# Substitutions in a nanobody against a DUF503 protein

Our target was a DUF503 domain-containing protein from Thermotogota.

Target sequence: MNKPVCCKYEVTLRVDGLFSLKSKRSLVGRLKTVLGTRWKVCVCESHRQDDLKYIGLTIAYLASTRNQAEDILHRLGVALEEESNGIIESSELSTC

Starting nanobody, numbered sequentially along the chain: EVQLVESGGGLVQAGGSLRLSCVASGITGRLYYMAWYRQPPGNERDWVATILFSYTTYADSVKGRFTVSRDNAKNTLYLQMNSLEPEDTATYYCWDNQRKIWGQGTLVTVSS

Modelled complex:
Amino acid sequence: MNKPVCCKYEVTLRVDGLFSLKSKRSLVGRLKTVLGTRWKVCVCESHRQDDLKYIGLTIAYLASTRNQAEDILHRLGVALEEESNGIIESSELSTC
Amino acid sequence: EVQLVESGGGLVQAGGSLRLSCVASGITGRLYYMAWYRQPPGNERDWVATILFSYTTYADSVKGRFTVSRDNAKNTLYLQMNSLEPEDTATYYCWDNQRKIWGQGTLVTVSS
Repeated sequence: MNKPVCCKYEVTLRVDGLFSLKSKRSLVGRLKTVLGTRWKVCVCESHRQDDLKYIGLTIAYLASTRNQAEDILHRLGVALEEESNGIIESSELSTC
Repeated sequence: EVQLVESGGGLVQAGGSLRLSCVASGITGRLYYMAWYRQPPGNERDWVATILFSYTTYADSVKGRFTVSRDNAKNTLYLQMNSLEPEDTATYYCWDNQRKIWGQGTLVTVSS
């Protein structure tokens, strides 16, 4: 019997090469659009808003199993690094 | 050609500690989604721990005693094993989930 898993993925990206908060906001907007439209997940910027070296996001999604939750997290993480040209420095997965 | 090589296994007394390493060579990307498994003598391979970016999760039998970590600069996965018990005796394998490859294994023997 599969029970849906409600997932909250809190991630901190380190991004080099951002020199203004305007540039950062543009990148965050792109990340939110890509994840929200292509990946069908809910995304908000949740921390590090004024830090030019980091982007802090919280992402919510549903999965059918714990394994699927981890597979989705992996794909989201790869997409985040590819779209930002950055590196995930921390990530936390919570389930309910 | 990507290869995973485990090391750090050996004989240890119950209550002791070991740190295993898994070095990835020949990779063209980063190690995102990695795991440790173990195969006790005469048994099937059991999942031990997973690291996914910086998120970690553990089998109940090792939680609180084992810690998985990764050094991205060295393309190395670690398993710190504390408070070892005879039941932890096994060949330990690292698993690269994104590339679907296994290491060759390193033997850990815990004596009472």

All the structures and binding effects here were computed, and none were measured.

## 1. Y33F and S54N

It seemed from the prediction that this variant bound about as strongly as the starting design, which remained our reference, the best design so far. In the binder's CDR1, Phe33 lost tyrosine's hydrogen bond to target Asp71 but lay against Glu70 and His74. Binder Asn97 bonded to Asp71 instead, perhaps compensating. In CDR2, Asn54 touched target Glu89 and Ser90 but gave up serine's hydrogen bonds to Ser91.

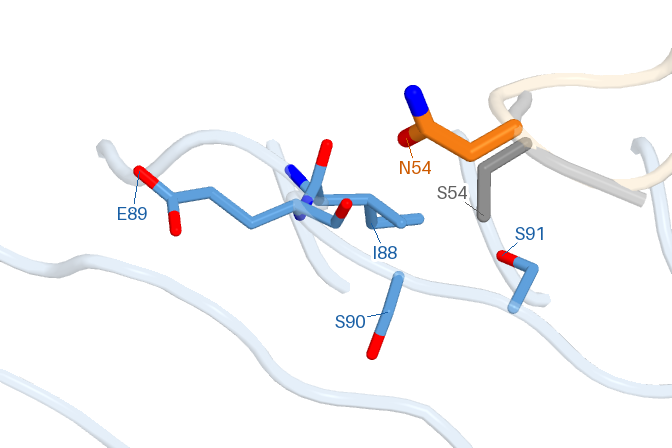
S54N beside target Glu89, Ser90 and Ser91, with the old side chain gray, the new one orange and target residues blue. Throughout, dashed lines are the polar contacts of just the one model drawn; the text follows the consensus of the predictions, so the two can differ.

## 2. Y33D

With Y33D introduced, predicted affinity fell sharply. Binder Tyr33 had touched target His74 and bonded to Asp71, whereas the variant could not be placed reliably. Aspartate probably suffered from both losing the ring and bringing negative charge near target Glu70 and Asp71.

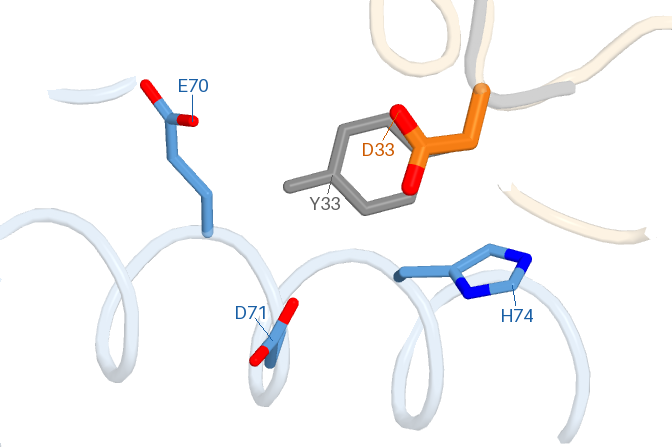
Y33D laid onto the reference pose, near target Glu70, Asp71 and His74.

## 3. Y32R

Relative to the reference, Y32R was predicted to bind far better, and it became the new reference. Binder Tyr32 had rested on target Val78 and hydrogen-bonded to Glu81. Arginine kept the Val78 contact and formed a salt bridge with Glu81, which binder Phe53 now touched too. A long, positive side chain apparently suited this stretch of helix, where an acid sat beside a hydrophobic residue.

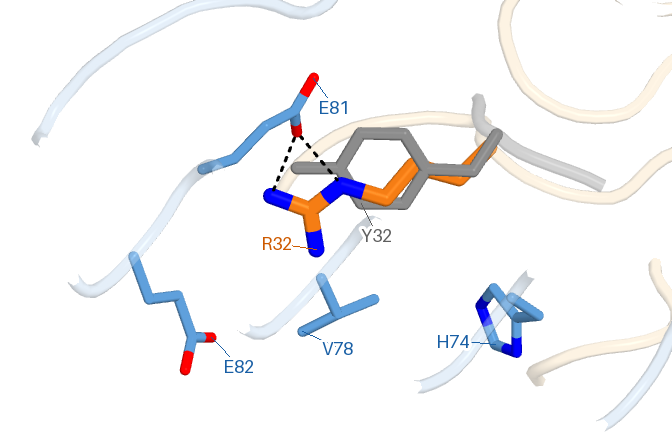
Y32R beside target Val78, Glu81 and Glu82.

## 4. R32T and Y55F

For this pair, predicted affinity diminished. Binder Thr32 hydrogen-bonded to target His74 but lost arginine's hold on Val78 and Glu81, as did binder Phe53. In CDR2, Phe55 kept touching target Leu93 but lost tyrosine's Glu92 contact and hydrogen bond to Arg66. Either substitution could have been responsible.

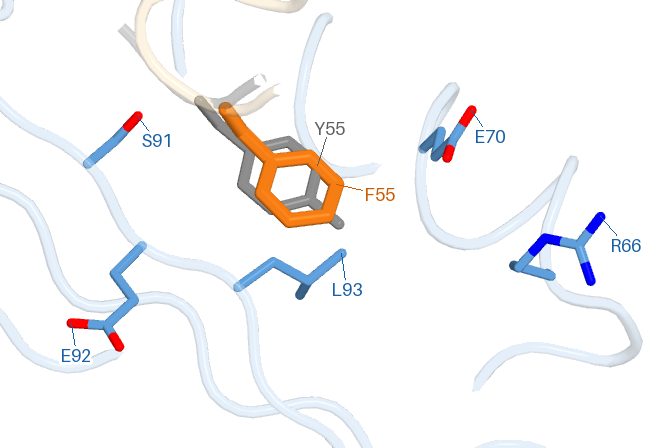
Y55F beside target Arg66, Glu92 and Leu93.

## 5. R32Y and Y55F

This variant seemed, in the prediction, to bind far less strongly than the reference. No dependable pose emerged, but the substitutions removed the groups behind binder Arg32's salt bridge to target Glu81 and, presumably, binder Tyr55's bond to target Arg66.

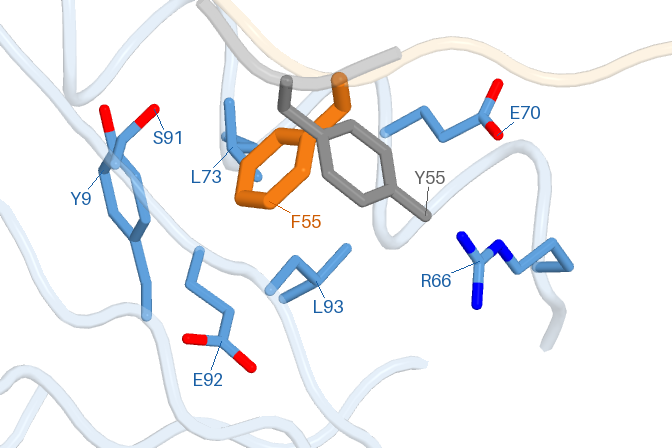
Y55F among target Arg66, Glu70, Leu73 and Leu93.

## 6. F53Y

With F53Y introduced, computed affinity dropped steeply. Binder Phe53 had nestled against target Leu73, His74, Gly77, Val78 and Glu81 on the helix, and Ile88 on a strand. Tyrosine hydrogen-bonded to the backbone of His74 and Val78 but stopped packing against Val78 and Glu81. Accommodating a hydroxyl may have been costly in this setting, though the contacts did not explain so large a drop.

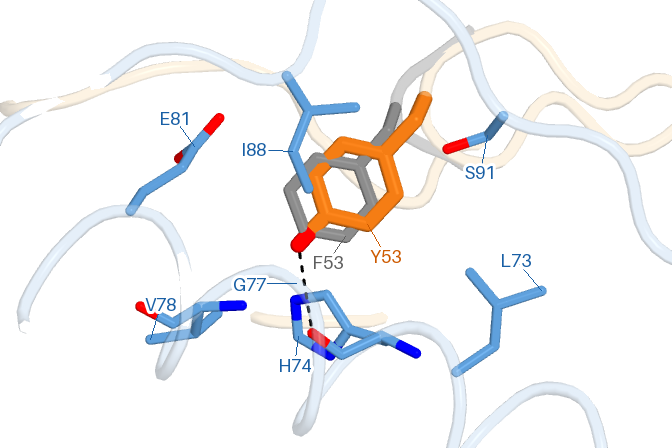
F53Y among target His74, Gly77, Val78 and Ile88.

## 7. Y33H and L52Y

Relative to the reference, this pair was expected to bind far worse, and its placement was uncertain. Binder Tyr33 had bonded to target Glu70 and Asp71, while Leu52, in CDR2, lay against target Glu70, Leu73 and His74. Histidine may have been too short, or tyrosine too bulky.

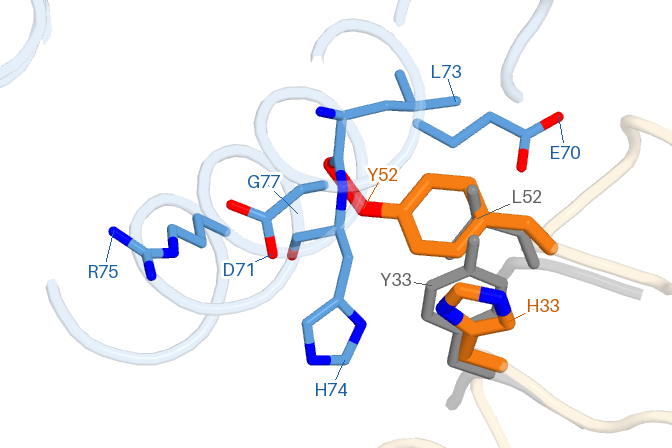
L52Y and Y33H near target Glu70, Asp71, Leu73 and His74.

## 8. F53I

For F53I, predicted affinity diminished greatly, and no convincing complex formed. Hydrophobicity alone was apparently insufficient at binder position 53. A branched side chain probably could not lie over target Gly77 as the flat ring had.

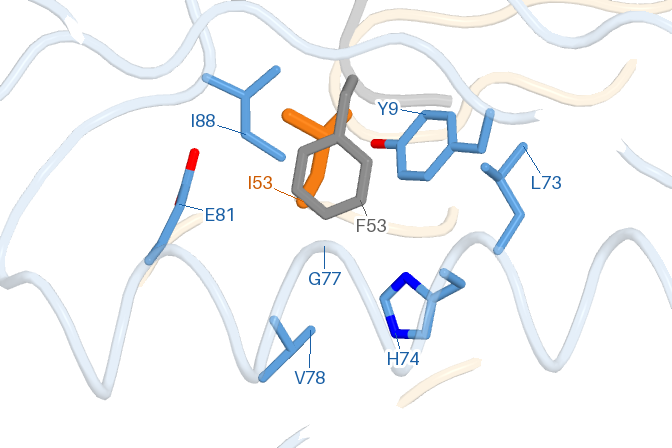
F53I among target Leu73, Gly77, Val78 and Ile88.

## 9. F53K

The modelled F53K variant appeared to bind far less strongly than the reference, with no trustworthy pose. Lysine removed the binder's ring and would have put a charge near target Leu73 and Ile88, probably an unfavorable exchange.

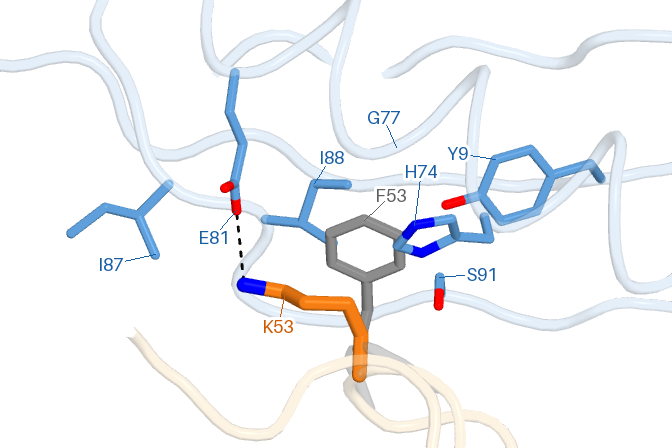
F53K near target His74, Gly77, Glu81 and Ile88.

## 10. Y33T and L52E

With these substitutions, predicted affinity fell a long way, and the binding geometry was unresolved. Binder Tyr33 and Leu52 had both covered target Glu70 and His74. Threonine offered less surface, and glutamate may have been repelled by Glu70.

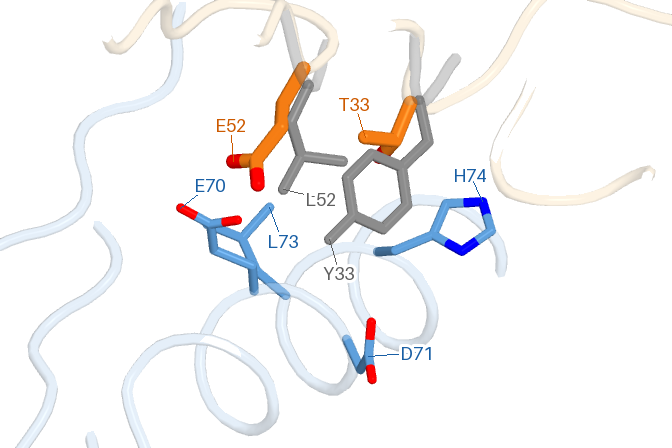
L52E and Y33T laid onto the reference pose, near target Glu70, Asp71, Leu73 and His74.

## 11. R32Y, L52M, Y58S and N97R

Against the reference, this variant was predicted to bind far worse. Binder Tyr58 had made no lasting contact, and Asn97, in CDR3, had only grazed target Asp71. Losing binder Arg32's salt bridge or Leu52's fit against the helix was a plausible cause, but without a reliable pose the explanation stayed open.

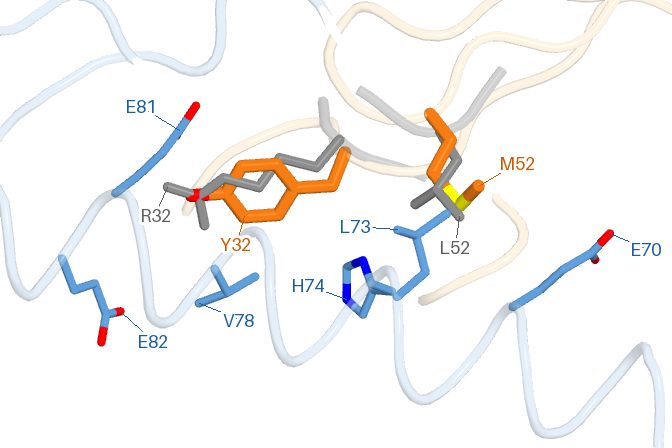
R32Y and L52M near target Leu73, His74, Val78 and Glu81.

## 12. Y33W, F53Y, S54T and Y55I

For this combination, predicted affinity improved, and all four substitutions joined Arg32 in the reference. Binder Trp33 covered target Glu70, Asp71 and His74 without tyrosine's hydrogen bonds. Binder Thr54 preserved the contact with target Ser90 and the bond to the Ser91 backbone. Binder Ile55 traded target Arg66 and Leu93 for Leu73 and Ser91, keeping Glu92.

Notice that binder Tyr53 made the same contacts as in variant 6, where it had fared badly alone. Its new neighbors may have accommodated it or simply outweighed its cost, so we could credit no single substitution.

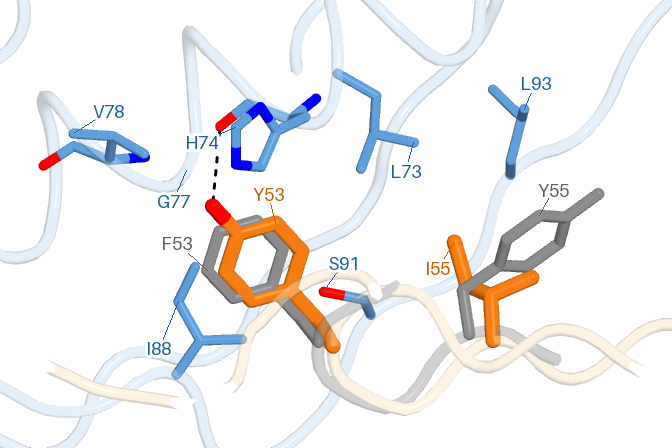
F53Y and Y55I among target Leu73, His74, Val78, Ile88 and Ser91.

## 13. R32Y and I55F

It seemed from the calculation that this variant bound far less strongly than the new reference, and it found no clear pose. Tyrosine could not reproduce binder Arg32's salt bridge to target Glu81, and phenylalanine may have fitted poorly where binder Ile55 had met target Leu73.

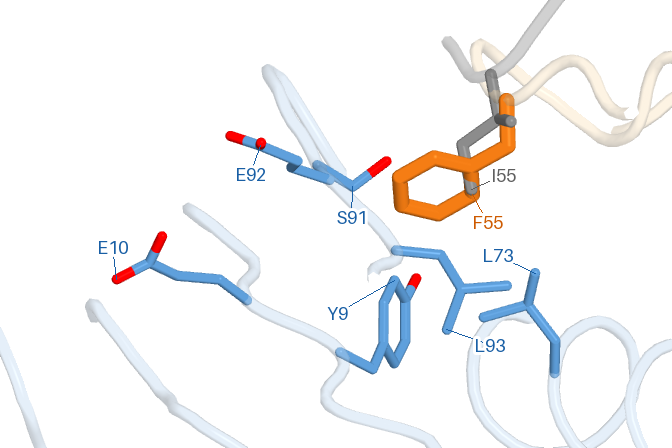
I55F beside target Leu73, Ser91, Glu92 and Leu93.

## 14. I55Q

With I55Q introduced, modelled affinity fell. Binder Gln55 touched target Leu93 and bonded to its backbone, but abandoned Leu73, Ser91 and Glu92. The hydrogen bond apparently did not repay the lost packing.

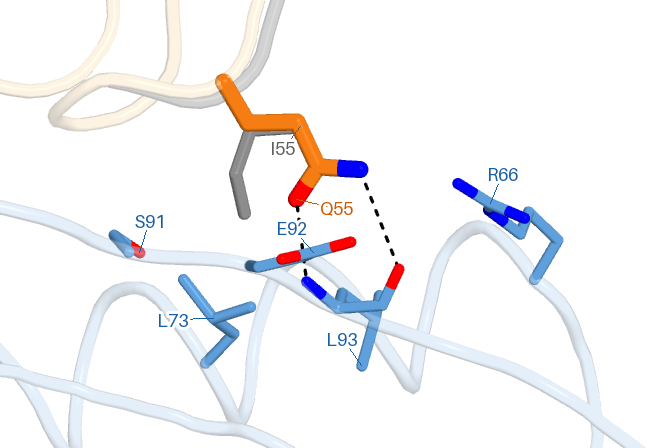
I55Q beside target Leu73, Ser91, Glu92 and Leu93.

## 15. R32M and T54S

Relative to the reference, this pair was computed to bind far worse. Binder Met32 made no lasting contact where arginine had held target Val78 and Glu81. Binder Ser54 kept the bond to target Ser91 but lost Ser90, and binder Arg30 let go of target Gly86 and Ile87. This suggested that length without charge was insufficient at position 32, although T54S may have contributed.

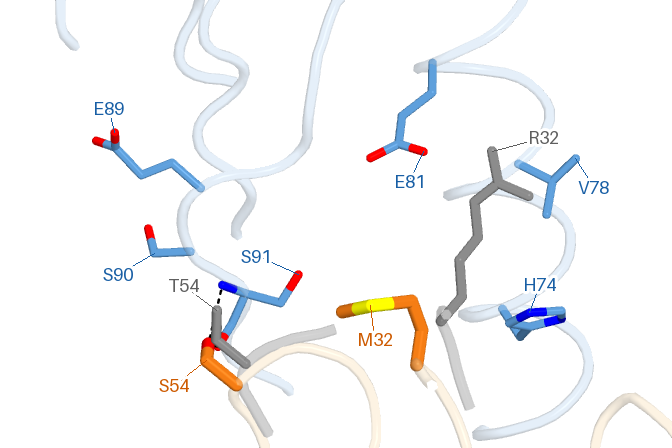
T54S and R32M near target Val78, Glu81, Ser90 and Ser91.

## 16. T50H and Q98E

For this pair, predicted affinity improved, and both substitutions entered the reference. In CDR2, Thr50 had made no stable contact, whereas the longer histidine hydrogen-bonded to target Glu70. In CDR3, Glu98 kept glutamine's contact with target His74 and added a hydrogen bond to it. Binder Ile55 also reached target Leu93. Either new bond could have helped.

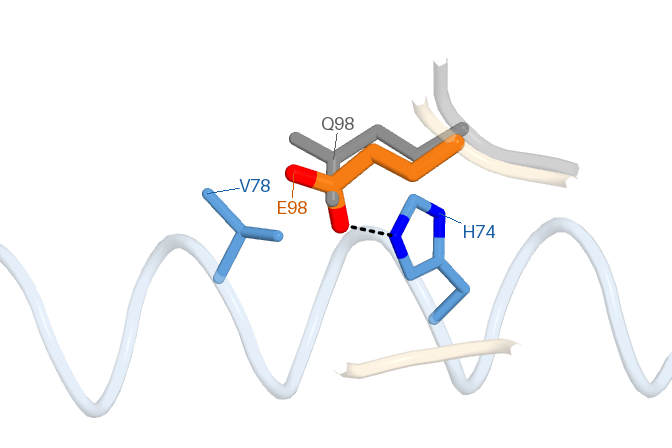
Q98E beside target His74 and Val78.

## 17. L52D and Y53I

This variant appeared, in the prediction, to bind far less strongly than the reference. Binder Asp52 bonded to target His74 but lost leucine's contacts with Glu70 and Leu73. Binder Ile53 retained only target Gly77 and Ile88, and binder His50 lost its bond to target Glu70. Thinner packing along the helix was a likely cause.

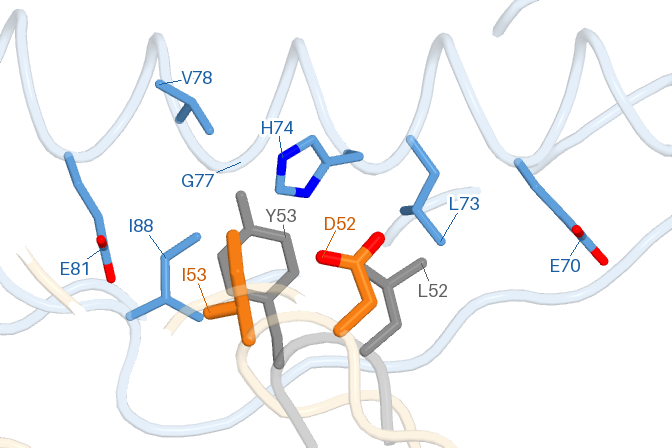
Y53I and L52D among target Glu70, Leu73, His74, Gly77 and Ile88.

## 18. R30F, L52R, Y53E and I55V

With these substitutions, expected affinity plunged, leaving no credible pose. Binder Arg30, in CDR1, had formed a salt bridge with target Glu81, while binder Leu52, Tyr53 and Ile55 had all touched target Leu73. Removing that bridge and adding charges to this cluster could each have hurt.

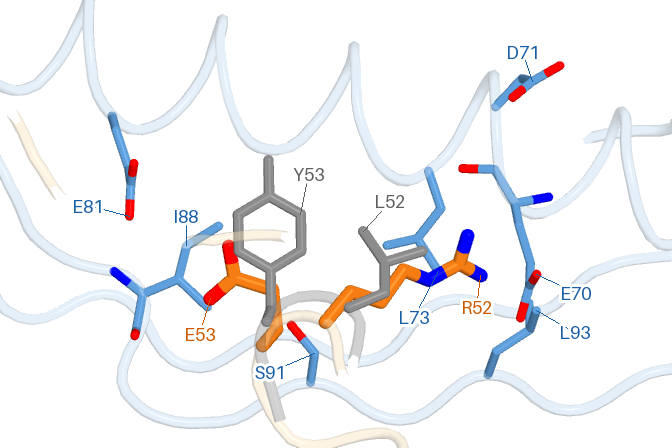
Y53E and L52R laid onto the reference pose, near target Glu70, Leu73, Glu81 and Ile88.

## 19. R30D

Relative to the reference, R30D was predicted to bind far worse. Binder Arg30 had paired with target Glu81, bonded to the Gly86 backbone and touched Ile87. Aspartate kept none of these, probably being too short and repelled by Glu81. Binder Tyr53 and Thr54 also lost their contacts with target His74 and Ser90, respectively.

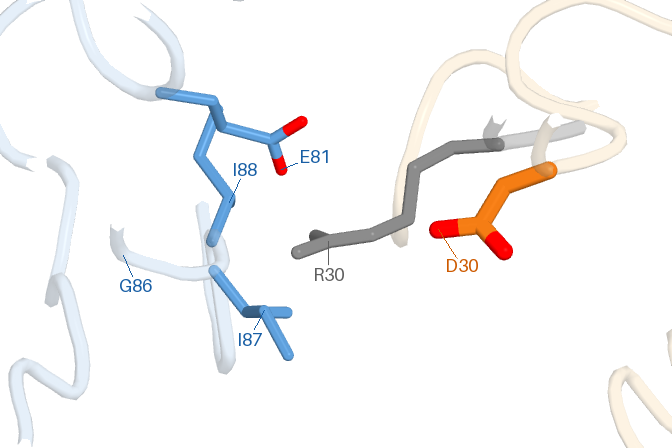
R30D beside target Glu81, Gly86, Ile87 and Ile88.

## What the predictions favored

Variant 16 was the best overall. It carried Y32R, Y33W, T50H, F53Y, S54T, Y55I and Q98E, and was predicted to bind far better than the start.

Final sequence: EVQLVESGGGLVQAGGSLRLSCVASGITGRLRWMAWYRQPPGNERDWVAHILYTITTYADSVKGRFTVSRDNAKNTLYLQMNSLEPEDTATYYCWDNERKIWGQGTLVTVSS

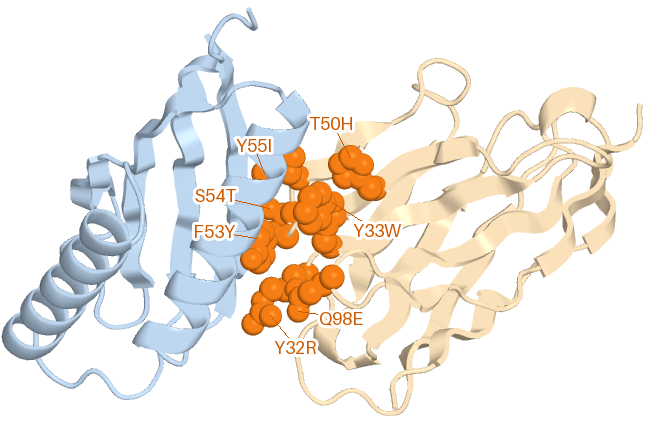
The final complex, with the target pale blue, the binder pale orange and side chains that differ from the start as orange spheres.

So what did this target want? The predictions favored arginines at binder positions 30 and 32, both paired with target Glu81. Along the target helix, they favored a large aromatic residue at binder position 33, leucine at 52 and an aromatic ring at 53, where tyrosine succeeded only alongside other substitutions. Toward the target strand, they favored a small hydroxyl-bearing residue at binder position 54 and hydrophobic isoleucine at 55. Binder His50 and Glu98, introduced together, added bonds to target Glu70 and His74.

They disfavored replacing either arginine or removing the ring at 53. Every variant with an acid at binder position 30, 33, 52 or 53 fared far worse, and gaining a hydrogen bond did not reliably make up for lost packing.